Review of an antibody Fv series against a bacterial AIG2-like domain

The target was the gamma-glutamylcyclotransferase AIG2-like domain-containing protein from Bacteria, shown here as a sequence that may be one domain of the whole protein: MSQKYYFAYGSNMDGEQMRNRCPGAEQVSVGMIEGWRFRINTRGVATIVPDNGGTVYGIIWRISKDEEQVLDCYEGVKMGLYTKRTMEVRLIGVPSLEAFLYLATDTQPGTPRPGYMEAIVAAAISNDFPSSYVQELRTWCTTDV

The binder was an antibody Fv, a heavy-chain variable domain paired with a light-chain variable domain, and the series began from this sequence: VH: QVQLVQSGAEVKKPGSSVKVSCKASGGTFNSYTLSWVRQAPGQGLEWMGWIVRGLRMANYAQKFQGRVIITADESSNTAYMELNSLKSEDTAVYYCAKATLIENPDTGKVDIVPGAIWGQGTMVTVSS VL: DIVLTQTPLSLPVSLGDQASISCRSSQSLVDSKGDNYLHWYLQKPGQSPKLLIYKASNRLSGVPDRFSGSGSGTDFTLKISRVEAEDLGVYFCSQSVDYNKITFGAGTKLELK

The predicted pose of the binder on its target:
């Protein structure tokens, strides 16, 4: 009964991965947050950082409190790899809603893990994110590694 | 490209109900608002309500509150509008319409626009 | 409800003419960022409405540049610089400043003299 909204901007935008981690997860909508920008950190995984000119797109999931605990474990919250934050997320054609998201403690830019960005880009395309945002995500892909 | 395909024309008697379907192809409803709009013969457009399937949330124009039910079926990628207690003045073409993100190719600005994609319409005739 | 008043209701033209259609709102349609939530549609006979202009002045991709929209707040205009036969039909303005109370103008029929 206790349900939470979770904003995924990284690999958890992949519906297959998200259903494996949170079998009861339901995709609610595409969402966006203004004033933030996508970044790959030194661990090669996604975070977002403040940027007045930026917008981050993602997927809002409805999950249970038990599933939130599973995600917290996966994201290494106890180890300090990610911290949680609640933000107001804008939706497509309806009012904003509050969702929690994970912010990496390491915000320095790095190189994505192999295959990591390809999954994120595929999810962005399948959810009709703006082409300019998909191209922004593609700038993190390595071409000759 | 998302296309919206609606069910066929219907003839109904006063006091009965109608349920019009709207199926998306080449995409899905689950991330976007879907609206229902009607147009009586020779008249303008009238918004009836919207649904966001993932929120399991629908909202209705006050004129139709209590008579309209808007639903969606995730497995079939289909939305429905049911209008109860039909009257002759409910004779109209009923449209589904979808909001979307529109990107300006020159500036890169992205806007949310309701009614960007429309179904072909469903004629509902209410006569005794 | 926000009332949209279109003028004229009927606009007879010859091909090649300039056409101008007005939409006036009972309430301001501008938000705090300066965006105007006023949209223009064309409905050709037997067809569903088709979006032409969104947020007062933005032409949808694929819409000819002879179409232009202008205005802010309560007064909006759609112009067609050189009317072609494919432009004939009924033009509607619509507002979405309140998603729970979307409204439409009564329409302007663009027709040959």
């Amino acid at each position: 009964m206790s349900q939470k909204y979770y904003f995924a901007y990284g690999s958890n935008m992949d519906g297959e991965q998200m259903r494996n981690r949170c079998p009861g997860a339901e995709q609610v909508s595409v969402g966006m947050i203004e004033g933030w920008r996508f970044r790959i950190n030194t661990r090669g995984v996604a975070t977002i950082v403040p940027d007045n000119g930026g917008t981050v797109y993602g997927i809002i999931w409805r999950i249970s409190k038990d599933e939130e605990q599973v995600l917290d474990c996966y994201e290494g919250v106890k180890m300090g790899l990610y911290t949680k934050r609640t933000m107001e997320v804008r939706l497509i054609g309806v009012p904003s809603l509050e969702a929690f998201l994970y912010l990496a403690t390491d915000t320095q830019p790095g190189t994505p893990r192999p295959g990591y960005m390809e999954a994120i880009v595929a999810a962005a395309i399948s959810n009709d994110f703006p082409s300019s945002y998909v191209q922004e995500l593609r700038t993190w892909c390595t071409t000759d590694v | 490209q998302v296309q919206l395909v609606q069910s066929g024309a219907e003839v109904k008697k006063p006091g009965s109900s109608v349920k019009v379907s709207c199926k998306a192809s080449g995409g899905t409803f689950n991330s976007y608002t879907l609206s229902w709009v009607r147009q009586a013969p020779g008249q303008g457009l009238e918004w009836m309500g919207w649904i966001v399937r993932g929120l399991r949330m629908a909202n209705y124009a006050q004129k139709f509150q209590g008579r309209v039910i808007i639903t969606a079926d995730e497995s079939s990628n289909t939305a429905y509008m049911e209008l109860n207690s039909l009257k002759s003045e409910d004779t109209a073409v009923y449209y589904c319409a979808k909001a979307t993100l529109i990107e300006n190719p020159d500036t890169g600005k992205v806007d949310i626009v309701p009614g960007a994609i429309w179904g072909q319409g469903t004629m509902v005739t209410v006569s005794s | 409800d926000i009332v949209l008043t279109q003028t004229p209701l009927s606009l007879p033209v010859s091909l090649g003419d300039q056409a101008s259609i007005s939409c006036r709102s009972s309430q301001s349609l501008v938000d705090s960022k300066g965006d105007n939530y006023l949209h223009w549609y064309l409905q050709k006979p037997g067809q569903s409405p088709k979006l032409l202009i969104y947020k007062a002045s933005n032409r949808l991709s694929g819409v000819p540049d002879r179409f232009s929209g202008s205005g802010s707040g309560t007064d909006f205009t759609l112009k067609i610089s050189r009317v072609e036969a494919e432009d004939l039909g009924v033009y509607f303005c619509s507002q979405s400043v309140d998603y729970n109370k979307i409204t439409f103008g009564a329409g302007t029929k663009l027709e040959l003299k």

Residue numbers run sequentially along each chain as shown, not by an antibody numbering scheme. Every structure, and every verdict on whether a change helps or hurts, was computed by a model that scores predicted interfaces; nothing here was measured.

In the starting model the heavy chain did most of the work. In its first loop, the Ser31 side chain hydrogen-bonded to target Gln27 while its backbone bonded to target Ser29. Tyr32 lay against target Ile92 and hydrogen-bonded to the backbone of target Asn127, and Thr33 bonded to the backbone of target Ile92 and Gly93. In the second loop, Trp50 and Val52 covered target Val94, Leu55 sat on target Val28, the Gly54 backbone bonded to target Arg62, and Arg56 formed a salt bridge with target Glu26. In the long third loop, Leu101, Val110 and Ile112 met target Ile92 and Pro130, while Glu103 hydrogen-bonded to target Ser131 and Ser132. The light chain added two contacts: Lys33 in a salt bridge with target Glu34, and Tyr99 against target Gly93.

The first variant combined heavy-chain Gly54→Pro with light-chain Tyr99→Arg. The pair was expected to hurt binding, so the template stayed as it was. Gly54 had offered its backbone to target Arg62, and Tyr99 had rested on target Gly93. The model could not settle on a placement for either new residue. Proline is the most restricted residue in its backbone, which may have disturbed a contact made by the backbone itself, but the two changes were not separated.

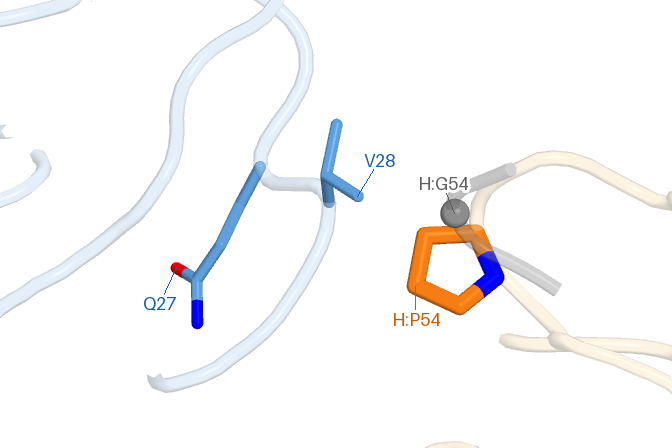
Heavy-chain Gly54→Pro near target Gln27 and Val28, with the old side chain in gray, the new one in orange and the target's residues in blue. Here and below, any dashes link polar atoms that lie close in one sampled model; a bond that most other predictions lack is treated as absent in the text.

The next variant changed two neighbors in the first heavy-chain loop, Tyr32→Leu and Thr33→Tyr. Together they were predicted to weaken binding, and neither was kept. Before the change, Tyr32 packed against target Ile92 and bonded to the Asn127 backbone, while Thr33 bonded to the backbone of Ile92 and Gly93. Neither replacement had a reliable modelled position. Leucine cannot make a side-chain hydrogen bond, and tyrosine is much larger than threonine, so lost polar contact and crowding are both plausible reasons.

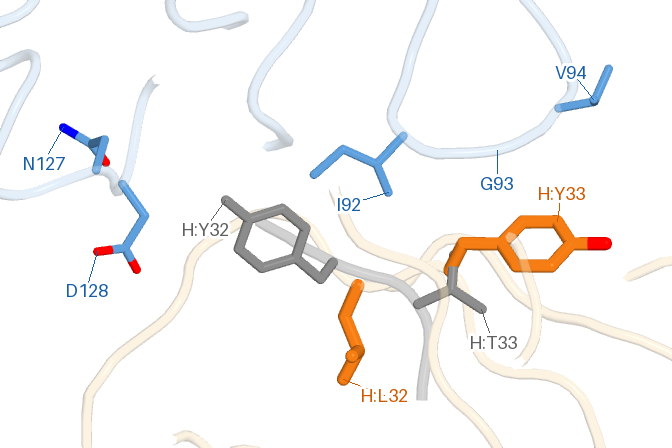
Heavy-chain Thr33→Tyr and Tyr32→Leu beside target Ile92, Gly93, Val94, Asn127 and Asp128.

Heavy-chain Gly54→Asp and Leu55→Lys were then made together in the second loop. This pair, too, was expected to hurt, and the template was unchanged. The old residues had supplied the backbone bond to target Arg62 and a nonpolar contact with target Val28; the new ones were not placed with confidence. A likely factor is that lysine puts a charge where leucine had met a nonpolar valine. Aspartate's charge is opposite to that of Arg62, yet any attraction there was not enough to rescue the pair.

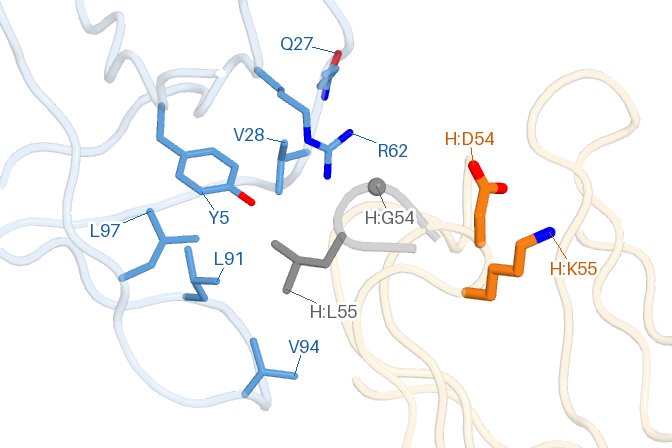
Heavy-chain Leu55→Lys and Gly54→Asp, laid onto the earlier design's pose, with target Tyr5, Gln27, Val28, Arg62, Leu91, Val94 and Leu97.

Another second-loop variant paired heavy-chain Trp50→Gly with Arg56→Tyr. Its predicted binding was worse than the template's, and both changes were dropped. Trp50 had covered target Val94, and Arg56 had held a salt bridge with target Glu26 despite sitting near the like charge of target Arg62. No dependable contacts could be read for either replacement. Glycine has no side chain to cover the valine and tyrosine has no positive charge to pair with the glutamate, so each change probably carried a cost, though their shares are unknown.

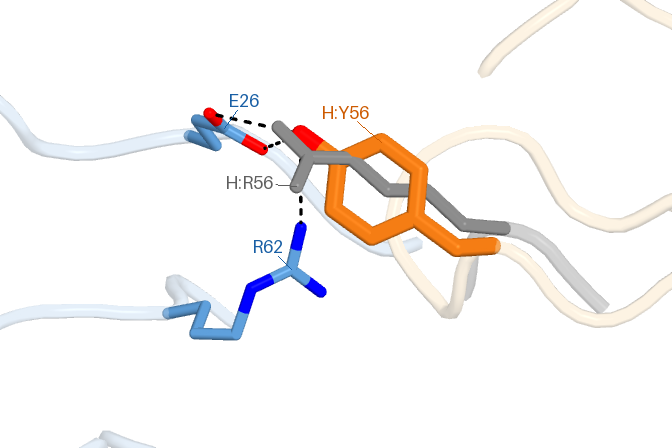
Heavy-chain Arg56→Tyr beside target Glu26 and Arg62.

Heavy-chain Val110→Ile was tried with light-chain Tyr99→Asn. The combination was expected to hurt, leaving the template in place. Val110 had packed on target Pro130 and Tyr99 on target Gly93, and the model gave no firm position for the new side chains. Isoleucine is only slightly larger than valine and just as nonpolar, whereas asparagine is smaller than tyrosine and lacks its ring. The light-chain change may therefore have mattered more, but nothing isolated it.

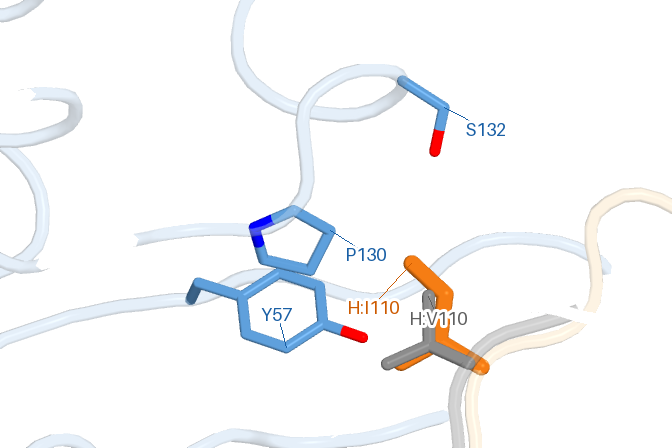
Heavy-chain Val110→Ile near target Tyr57, Pro130 and Ser132.

A single change followed, heavy-chain Tyr32→Phe. It was predicted to improve binding and became part of the template. The contacts do not explain why. Tyr32 had packed on target Ile92 and bonded to the Asn127 backbone, while Phe32 was modelled making only a faint contact with target Ser29, and the neighboring Ser31 lost its hydrogen bond to target Gln27. On paper, the interface became poorer even as its predicted standing rose.

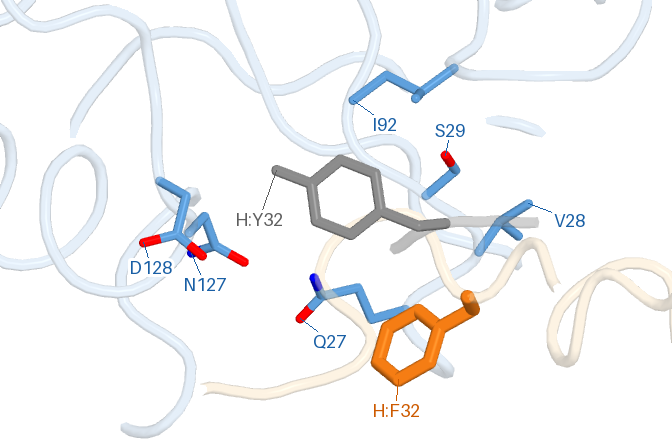
Heavy-chain Tyr32→Phe with target Gln27, Val28, Ser29, Ile92, Asn127 and Asp128.

On that template, heavy-chain Ser31→Tyr was combined with Val110→Thr. The two were expected to hurt badly, and the template with Phe32 stood. Ser31 now only grazed target Ser29, Val30 and Ile92, while Val110 still packed on target Pro130. Neither replacement had a trustworthy pose. Tyrosine is far bulkier than serine, and threonine is more polar than valine beside a proline; either difference could have contributed to the large predicted loss.

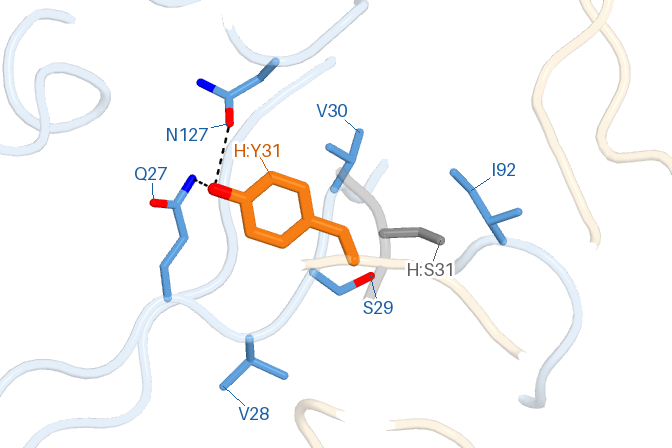
Heavy-chain Ser31→Tyr around target Gln27, Val28, Ser29, Val30, Ile92 and Asn127.

Heavy-chain Thr33→Tyr returned in a different pairing, this time with Arg56→Gln. Again the model predicted a large loss, and neither change was carried forward. In the template, the Thr33 side chain bonded to the backbone of target Ile92 and touched Gly93 and Val94, while Arg56 kept its salt bridge with target Glu26 and also packed on target Arg62. The new contacts were unresolved. Glutamine is polar but uncharged, so it could not replace that salt bridge, and the larger side chain at position 33 may have added a fit problem.

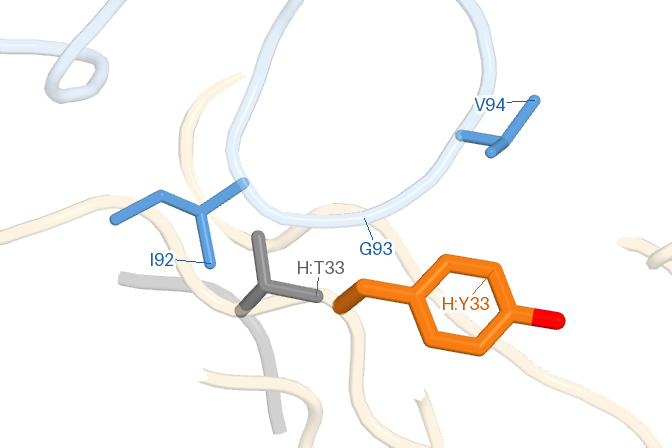
Heavy-chain Thr33→Tyr beside target Ile92, Gly93 and Val94.

The following variant joined heavy-chain Val52→Phe with light-chain Tyr99→Val. It was expected to help, and both changes entered the template. Val52 had touched only target Val94; Phe52 reached target Ser29 as well. On the light chain, Val99 kept the contact with target Gly93 but gave up the one Tyr99 had made with Val94. Elsewhere, Ser31 gained packing on Ser29 and a side-chain bond to the Val30 backbone, while Thr33 lost its bond to the Ile92 backbone. The broader nonpolar cover from phenylalanine is a reasonable explanation, but the benefit belongs to the pair.

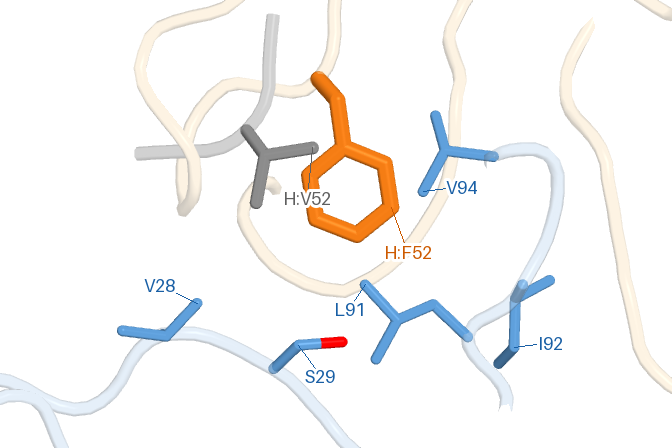
Heavy-chain Val52→Phe among target Val28, Ser29, Leu91, Ile92 and Val94.

Heavy-chain Asp111→Ser and light-chain Tyr37→Asp were introduced next. The model favored this variant over the template, and both were retained. None of the four residues, old or new, made a steady contact with the target. Elsewhere, heavy-chain Leu55 gained packing on target Leu97 and light-chain Lys33 gained contact with target Arg90. How the changes would produce those shifts is not evident, so the predicted gain remains unexplained.

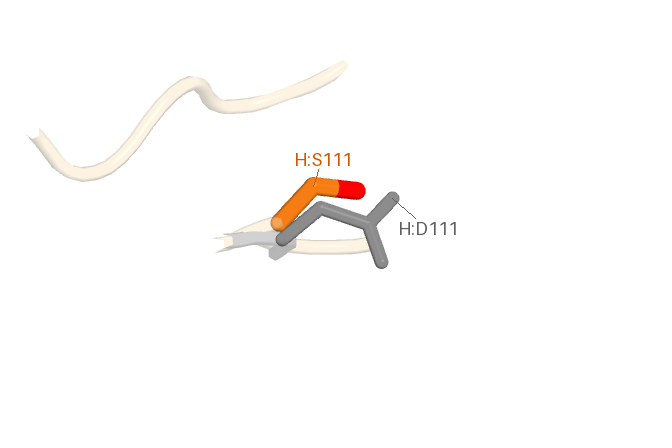
Heavy-chain Asp111→Ser, with no target residue close enough to be drawn.

Heavy-chain Thr28→Val was then combined with Phe32→Tyr, which restored the original residue at position 32. The two together were predicted to bind better, and they were carried forward. Thr28 had only brushed target Asn127, whereas Val28 packed on it. Position 32 kept its contact with target Ile92 in either form. The firmer contact at position 28 may have helped, though the pair was not split. Since the move from tyrosine to phenylalanine had also been favored earlier, the better choice at position 32 appears to depend on its surroundings.

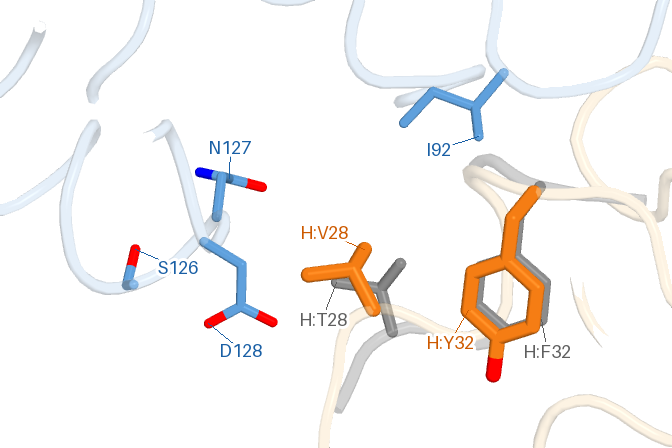
Heavy-chain Thr28→Val and Phe32→Tyr near target Ile92, Ser126, Asn127 and Asp128.

One light-chain change, Val97→Leu, was tested alone. It was expected to make essentially no difference, and the template kept Val97. Neither residue made a steady target contact, which fits a swap between two nonpolar side chains away from the interface.

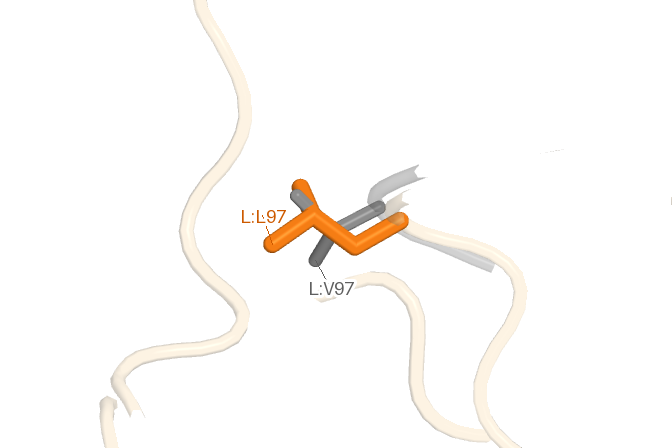
Light-chain Val97→Leu, with no target residue close enough to be drawn.

The same Val97→Leu then appeared alongside heavy-chain Gly108→Ser. Predicted binding was again about level with the template, and neither change was adopted. Both Gly108 and Ser108 made only a marginal contact with target Ser132, and position 97 still had none. The small added hydroxyl group evidently found no firm partner in the model.

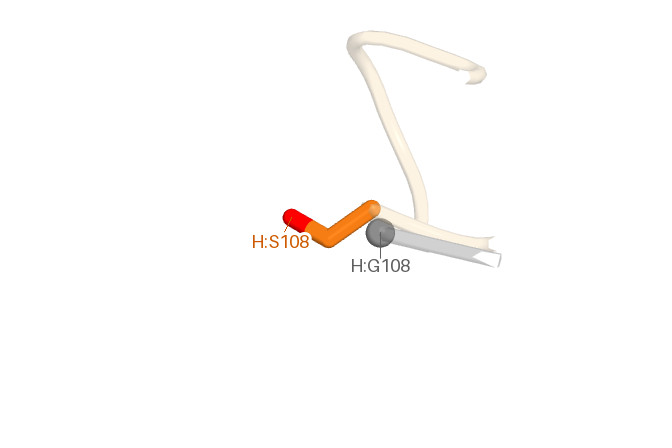
Heavy-chain Gly108→Ser, with no target residue close enough to be drawn.

Heavy-chain Ser31→Leu was paired with Leu55→Phe. Together they were expected to hurt severely, so the template kept Ser31 and Leu55. The new side chains were placed, and they touched more of the target: Leu31 packed on target Gln27, Val28, Ser29, Val30 and Asn127, and Phe55 on Val28, Ser29, Leu91, Val94 and Leu97. Tyr32 also gained contacts with Asn127 and Asp128. Against this, the side-chain bond from Ser31 to the Val30 backbone disappeared, Leu55's contact with target Tyr5 was gone, Val28 lost Asn127, and Thr33 lost both its backbone bond with Ile92 and its contact with Gly93. A plausible reading is that extra nonpolar contact did not repay the lost polar contacts.

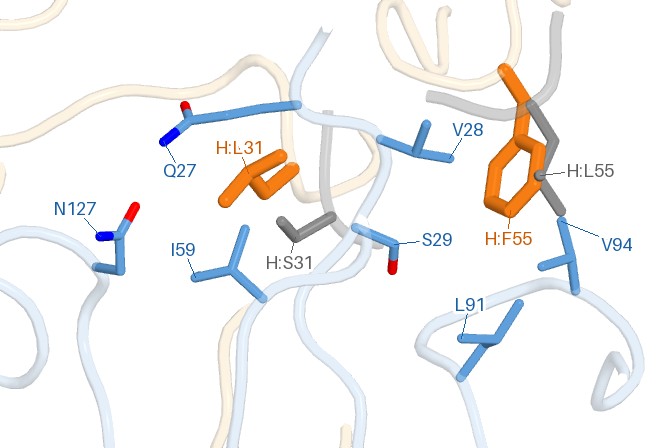
Heavy-chain Leu55→Phe and Ser31→Leu with target Gln27, Val28, Ser29, Ile59, Leu91, Val94 and Asn127.

The best design overall was therefore the template carrying heavy-chain Val28, Phe52 and Ser111 and light-chain Asp37 and Val99, with Tyr32 back as at the start. Its predicted binding was far better than that of the starting design, and its modelled interface was confident: VH: QVQLVQSGAEVKKPGSSVKVSCKASGGVFNSYTLSWVRQAPGQGLEWMGWIFRGLRMANYAQKFQGRVIITADESSNTAYMELNSLKSEDTAVYYCAKATLIENPDTGKVSIVPGAIWGQGTMVTVSS VL: DIVLTQTPLSLPVSLGDQASISCRSSQSLVDSKGDNDLHWYLQKPGQSPKLLIYKASNRLSGVPDRFSGSGSGTDFTLKISRVEAEDLGVYFCSQSVDVNKITFGAGTKLELK

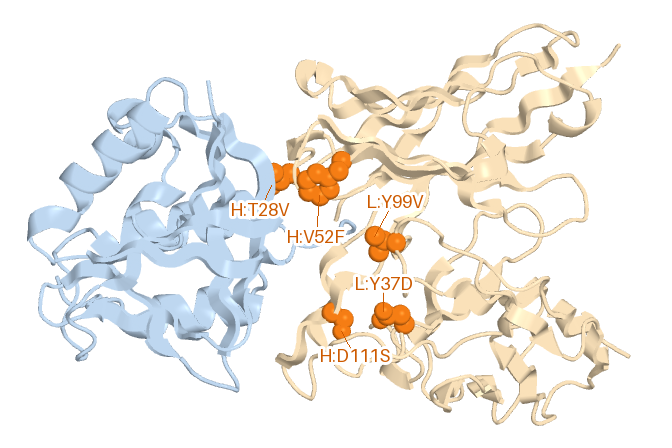
The whole final complex, with the target in pale blue, the binder in pale orange and the side chains that differ from the start as orange spheres.

For the next binder, the predictions favor a heavy-chain surface that is mostly nonpolar but keeps a few exact polar contacts. Position 52 is best served by a broad aromatic side chain over target Ser29, Leu91 and Val94, next to Trp50 on Val94. Leucine at position 55 suits the patch of target Tyr5, Val28 and Leu97; lysine and phenylalanine there both appeared in losing pairs. Position 32 wants an aromatic residue against target Ile92, with tyrosine or phenylalanine favored according to context. Small polar residues look safest at 31 and 33: larger ones lost every time, though always alongside another change. Arg56 should stay opposite target Glu26, since neither tyrosine nor glutamine was favored in its place, and Gly54 is worth keeping for its backbone bond to Arg62. In the third loop, the nonpolar Leu101, Val110 and Ile112 and the acidic Glu103 over target Ser131 and Ser132 form a sensible core, although only Val110 was varied, and only in pairs. On the light chain, Lys33 matches target Glu34 by charge, and a small nonpolar valine at 99 was favored in its pair where arginine and asparagine were not. What to avoid is giving up the charge at 56, crowding the first loop, or judging a change by its number of contacts alone.